The site on this flavodoxin from Alphaproteobacteria poses a mixed chemical problem. A helix exposes a row of aromatic and aliphatic side chains, while arginine, lysine and glutamate lie in and around it. A binder has to cover the greasy surface while accommodating charges of both signs.

Target sequence: MTKVLVVYYSRTGHTRQIAEAIASACGGDLEAILEPRSRMGVFGFIRSVIESLWESVAEIAPSKKSPGDYDLVILGTPVWAGNMSSPMRAYIRRYRERLPRVAFFCSLIGANPDKALPKMAAACGKDAAATLEVRESELQAGAHTAKISDFLKSIEL

The starting design is a helical minibinder of 86 residues: DEDDEEILDSAEELAEELDLSPREAKAYMEFIIELVKYLEKTEDPEERKRIFNEILDEFEEVEKNNSSEEALDEVERRFEELLENQ

Predicted complex (target, then binder):
Amino acid sequence: MTKVLVVYYSRTGHTRQIAEAIASACGGDLEAILEPRSRMGVFGFIRSVIESLWESVAEIAPSKKSPGDYDLVILGTPVWAGNMSSPMRAYIRRYRERLPRVAFFCSLIGANPDKALPKMAAACGKDAAATLEVRESELQAGAHTAKISDFLKSIEL
Amino acid sequence: DEDDEEILDSAEELAEELDLSPREAKAYMEFIIELVKYLEKTEDPEERKRIFNEILDEFEEVEKNNSSEEALDEVERRFEELLENQ
Repeated sequence: MTKVLVVYYSRTGHTRQIAEAIASACGGDLEAILEPRSRMGVFGFIRSVIESLWESVAEIAPSKKSPGDYDLVILGTPVWAGNMSSPMRAYIRRYRERLPRVAFFCSLIGANPDKALPKMAAACGKDAAATLEVRESELQAGAHTAKISDFLKSIEL
Repeated sequence: DEDDEEILDSAEELAEELDLSPREAKAYMEFIIELVKYLEKTEDPEERKRIFNEILDEFEEVEKNNSSEEALDEVERRFEELLENQ
């Protein structure tokens, strides 16, 4: 049985919802990336966009679960300015040496994920076994369930 | 500019979060573009980060103490002062 960890950063809860659905569908564990500082409000959002644009590394709390204890780690992030969030970049840099096989998902409203996913692979130093993109409209419509099923099937889960 | 387009793509997310009109959300994103251009004049990455954090910490405090409309007006005023003092 493949032991799966789903690690996510979520500012407003959309990425968390997708992460929870993935973990439920595959029987995986969850790890939220936590920060000491809130990003709520207009200027918290602006900071997030600029940090993503500049590929910044955020300050994050130590993880409670070790990625090295798993066979697969699924990494999930919102996409801003064509990039992963700075908390996700921080997680990857801190735990890169202990990441097993990886897969990626992203949440987005209007952004284009095409640049963000390759940058995640570069930060991990390895290709993803699969990628998943979920728009907020798809989440609200329930269309994400079928996309998650296909994503997990593509990596034999 | 491709970076400008990437920033502007985030306007929908901001509009939804704050219940802003498309015009208001675009004004915030154009402000981000101007702020990025200002900050990128500083070539040293560590100094740029320091200035960025100082400016963003200040704007976040303005936001805490004001309505969203008042906060944007005050932030724009302070940013204009930064541009004039170069």

All structures here are computed, and each mutation's effect is inferred from how a model rates the predicted interface, with nothing measured.

At the start, binder helix 1 runs past target L53, F45 and I109. Helix 2 lies against target V42, I46 and I50, helix 3 spans target F43, R47 and W54, and helix 4 reaches target F43. Below, residues belong to the binder unless marked as the target's.

## Variant 1

I7->A in helix 1, with R48->V and D57->E in helix 3, scores far below the starting design. Alanine only grazes target L53, which isoleucine covered, while V48 still meets target W54. E57 keeps the salt bridge to target R37 but loses the one to target R47. Reduced nonpolar coverage and the missing ion pair are both plausible costs, but their effects cannot be separated.

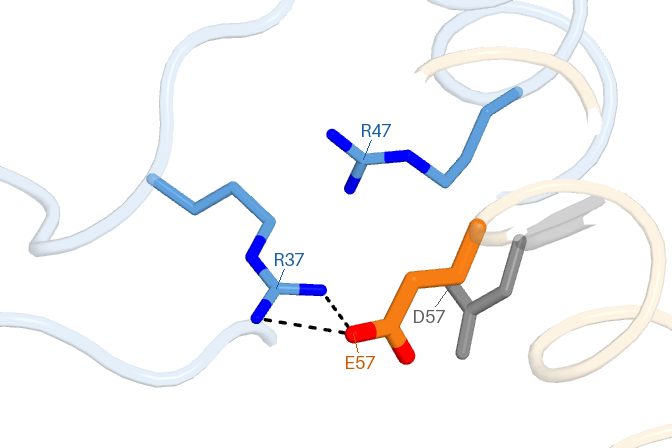
D57->E beside target R37 and R47, with the old side chain gray, the new one orange and target residues blue. Only one of the repeated predictions is pictured each time, with dashes for its possible hydrogen bonds; the text follows the consensus of the predictions, so the two can differ.

## Variant 2

For E12->V, Y28->W and L56->W, in helices 1, 2 and 3 respectively, the predicted effect is strongly negative. Both tryptophans add contact with target I46, but V12 nearly loses target I109, and the salt bridge from D57 to target R47 disappears. The larger rings may disturb the fit of their neighbours even as they touch more of the target.

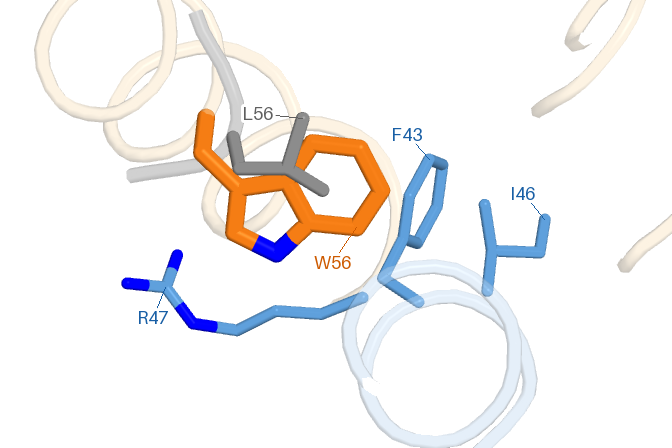
L56->W with target F43, I46 and R47.

## Variant 3

L18->E in helix 1 is predicted to bind better than the starting design. Leucine rested against target V42. Glutamate keeps that contact, adds target G41 and forms a salt bridge with target R11. It probably suits this boundary because its methylene groups can lie on nonpolar surface while its carboxylate reaches the arginine. The mutation is carried forward in the best design so far.

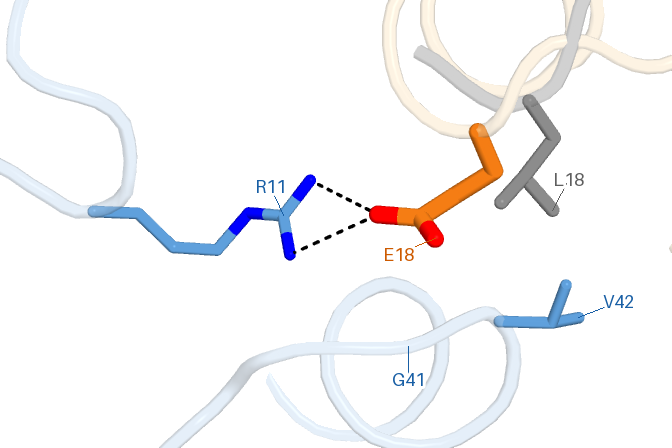
L18->E with target R11, G41 and V42.

## Variant 4

Combining E6->Q in helix 1 with N53->G and F59->T in helix 3 is predicted to be very damaging. Q6 stays on target A81 without the salt bridge to target K115, G53 gives up a hydrogen bond to target R47, and T59 offers target F43 a small polar group in place of a ring. Glycine and threonine also favor helices poorly, so a less stable helix 3 may contribute.

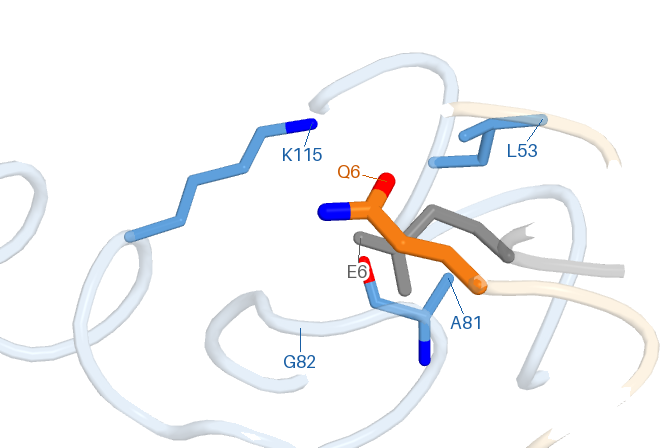
E6->Q near target L53, A81, G82 and K115.

## Variant 5

With E18->D in helix 1 and N53->T and E63->R in helix 3, the design comes out behind in the prediction. D18 retains the contacts of glutamate, but T53 loses the hydrogen bond to target R47. R63 remains against target V42 and F43 without bonding to their backbone, probably because arginine cannot accept hydrogen bonds from amides as a carboxylate does. D57 and E60 also lose their salt bridges to target R47.

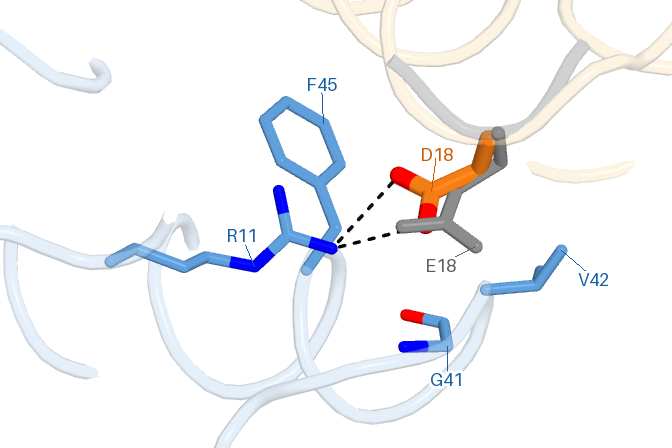
E18->D with target R11, G41, V42 and F45.

## Variant 6

L56->I in helix 3 is predicted to be tolerated, with no clear gain, and is not kept. Isoleucine maintains the contact with target R47 and also reaches target F43. Either of these equally sized nonpolar side chains appears to fill the space adequately.

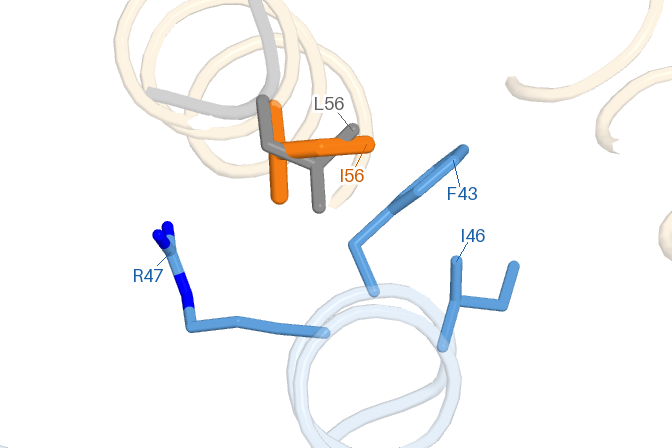
L56->I beside target F43, I46 and R47.

## Variant 7

E17->N in helix 1 scores below the best design so far. Glutamate made a salt bridge with target R11 and a hydrogen bond with target T12, whereas the shorter, neutral asparagine only brushes them. Those bonds seem to be worth more than relief from the nearby negative charge of target E136.

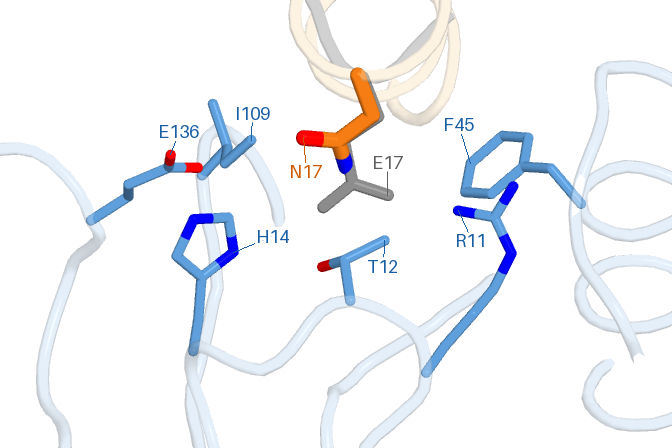
E17->N among target R11, T12, H14, F45, I109 and E136.

## Variant 8

The predicted effect of E6->M and E16->H in helix 1, with E60->D in helix 3, is neutral. M6 trades the salt bridge with target K115 for contact with target L53. H16 replaces a like-charge approach to target E136 with a hydrogen bond, and D60 still pairs with target R47. These exchanges may be individually small or may cancel, and none is carried forward.

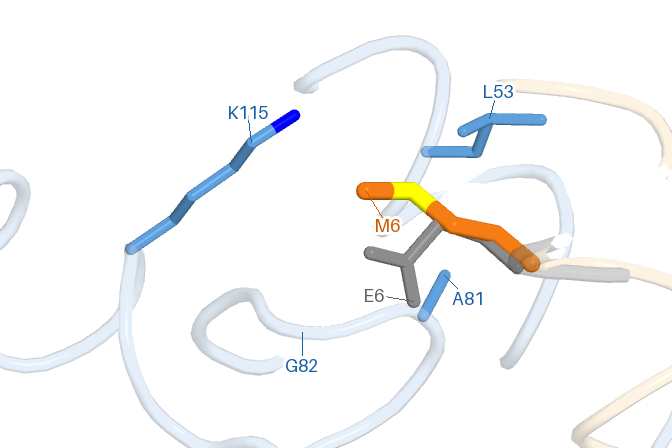
E6->M near target L53, A81, G82 and K115.

## Variant 9

F52->M in helix 3 is predicted to bind worse. Methionine touches target R47, I50 and W54, just as phenylalanine did, so its partners alone do not explain the result. A flat, rigid ring may fill the space among them better than a flexible chain.

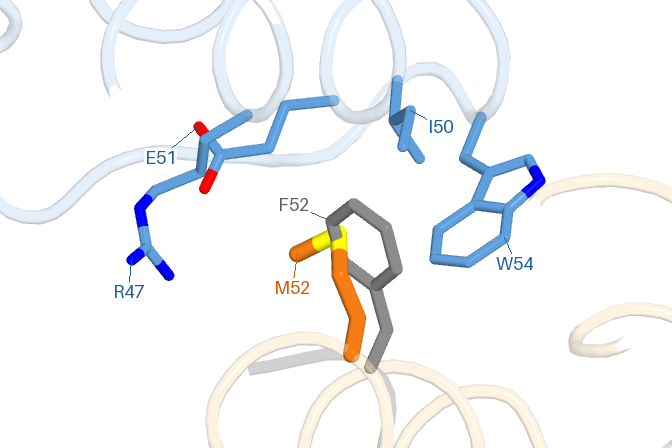
F52->M with target R47, I50, E51 and W54.

## Variant 10

S10->Y in helix 1, L20->M in the following loop and V75->L in helix 4 together come out far behind in the prediction. Y10 stays against target F45 and V49 and gains a hydrogen bond to the backbone of target A81. However, M20 and L75 have only glancing contact with target V42 and F43, respectively, and E13 loses its hydrogen bond to target W80. The bulky tyrosine may shift helix 1, though the looser packing elsewhere could matter as much.

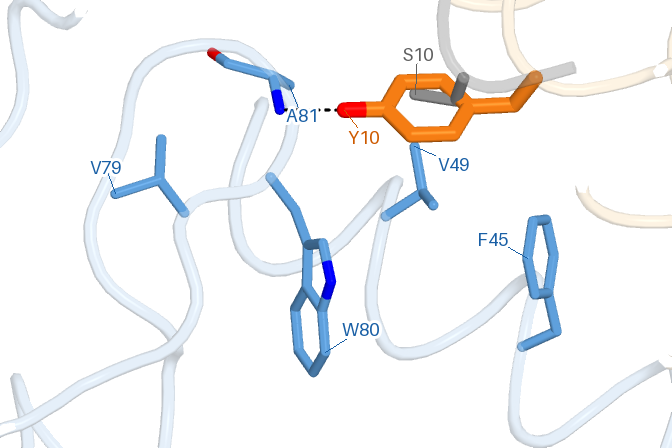
S10->Y among target F45, V49, V79, W80 and A81.

## Variant 11

V36->A in helix 2 scores far below the best design so far. Valine lay against target W54, while alanine loses that contact and scarcely reaches target I50. Contacts along helix 1 change too, with I7 leaving target I50 and S10 leaving target V49. Since this mutation stands alone, it suggests that nonpolar bulk at position 36 helps seat the binder on the target helix.

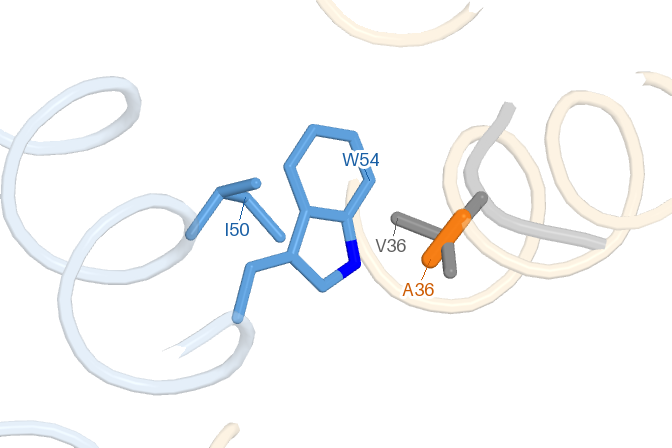
V36->A beside target I50 and W54.

## Variant 12

The charge reversal E6->K in helix 1 comes out about level in the prediction and is not kept. Lysine stays on target A81, adds target L53, and exchanges the salt bridge with target K115 for one with target D114, although it approaches the like charge of target K119. With partners of both signs available, this edge seems to accept either charge.

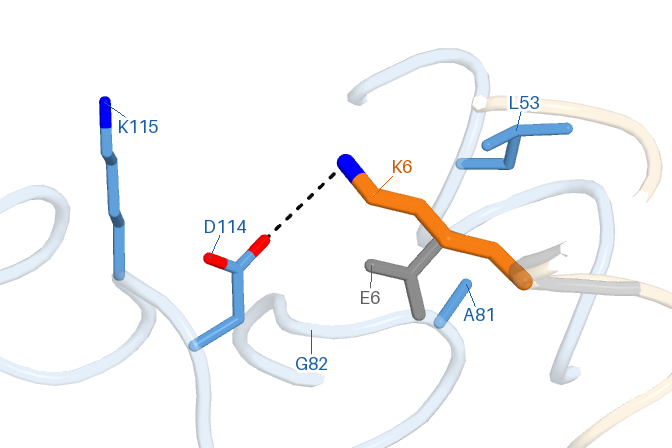
E6->K near target L53, A81, G82, D114 and K115.

## Variant 13

K49->H and L56->Q in helix 3, with V75->Y in helix 4, are predicted to be damaging as a set. H49 keeps contact with target W54 and adds a hydrogen bond to target S56. Q56 moves from target R47 to target F43, and Y75 only skims the ring that valine rested on. A polar amide and looser packing may both suit target F43 poorly, but neither is tested alone.

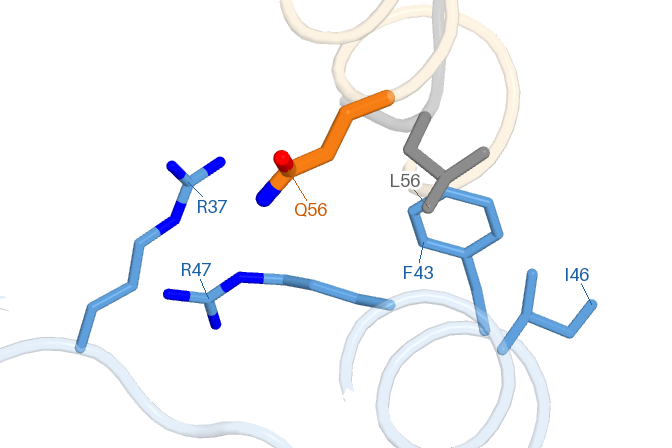
L56->Q with target R37, F43, I46 and R47.

## Variant 14

The combination of E6->V, V36->Q and E60->W, in helices 1, 2 and 3, has a negative predicted effect. V6 lies on target L53 and A81, much as the tolerated methionine did. Q36 loses close contact with target W54, and W60 gives up the salt bridge to target R47 for contacts with target S38, F43 and the backbone of target M40. A cost at position 36 would agree with the alanine result, though the lost ion pair may add to it.

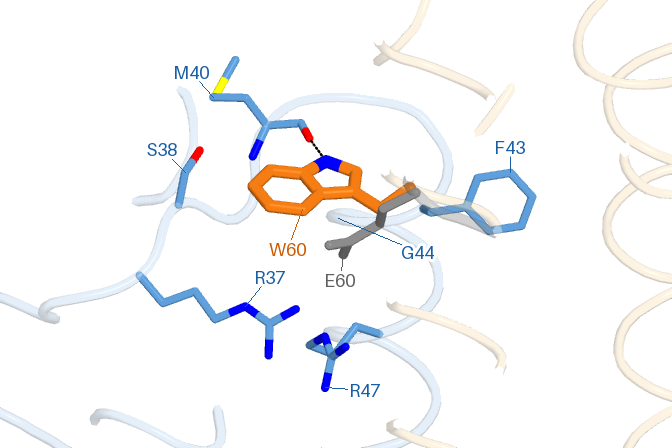
E60->W among target R37, S38, M40, F43, G44 and R47.

## Variant 15

D9->R and E13->Q in helix 1, with I32->V in helix 2, score above the best design so far, and all three are carried forward. Position 9 has no lasting target contact before or after, and V32 still covers target I46 and I50. Q13 stays on target F45 and I109, losing both a hydrogen bond to target W80 and a like-charge approach to target E136. Relief of that repulsion may help, as may a less acidic helix 1, but no single mutation can take the credit.

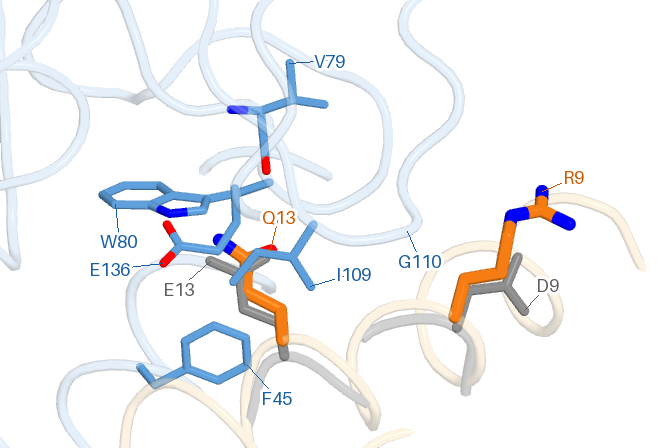
E13->Q and D9->R with target F45, V79, W80, I109, G110 and E136.

## Variant 16

E16->Q in helix 1 scores about the same as the updated best design so far and is not kept. Glutamine preserves the contact with target I109 and removes a negative charge near target E136. That repulsion apparently costs little here, perhaps because water screens it.

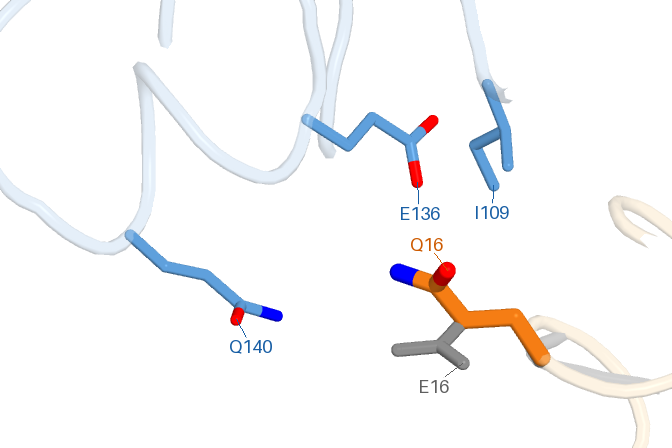
E16->Q beside target I109, E136 and Q140.

## Variant 17

A design with E18->D, Y28->R and E63->Y, in helices 1, 2 and 3, is predicted to bind much worse. D18 holds the salt bridge to target R11 but leaves target G41 and V42. Neither R28 nor Y63 keeps a consistent contact, so their predecessors' packing against target V42 and F43 is gone, along with the backbone hydrogen bonds made by E63. Uncovering this end of the target helix is the likely shared cost.

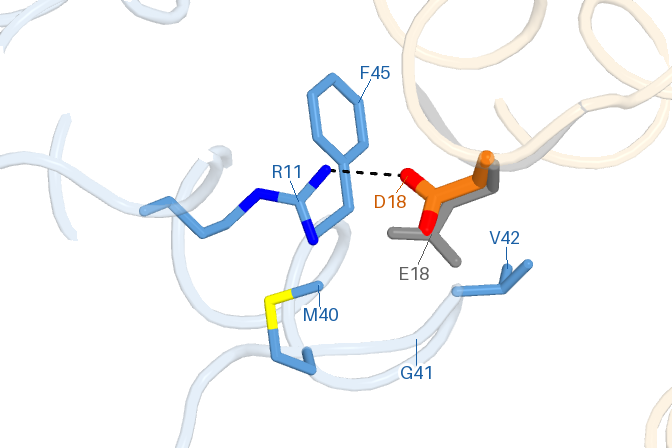
E18->D with target R11, M40, G41, V42 and F45.

## The final design and its interface

The best design overall is variant 15: DEDDEEILRSAEQLAEEEDLSPREAKAYMEFVIELVKYLEKTEDPEERKRIFNEILDEFEEVEKNNSSEEALDEVERRFEELLENQ

It carries D9->R, E13->Q, L18->E and I32->V, scores far above the start, and has a confidently predicted interface.

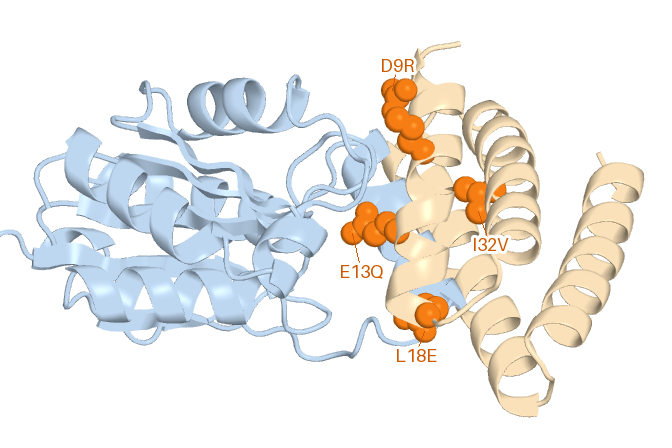
The whole final complex, with the target pale blue, the binder pale orange and side chains that differ from the start as orange spheres.

The predictions favor a closely fitted nonpolar cover for the target helix. The clearest cases are V36 and F52, near target I50 and W54, where alanine and methionine respectively fall short. Position 56 accepts leucine or isoleucine against target F43 and R47. Y28, V32, F59 and V75 complete the cover, though they are only changed in combinations.

Around that core, the predictions favor well-placed polar groups, especially glutamates at 17 and 18 facing target R11. Combined mutations also suggest keeping E63 on the backbone of target V42 and F43, keeping N53 and the acids at 57 and 60 around target R47, and using a neutral glutamine at 13 near target E136. Positions 6 and 16 are more permissive about charge.

The changes to avoid, by these predictions, are shrinking the side chain at 36, removing the ring at 52 and giving up polar bonds to the target's arginines. Larger side chains at 10, 28, 56 or 75 also deserve caution, since they appear only in variants that score lower, even when they add contacts.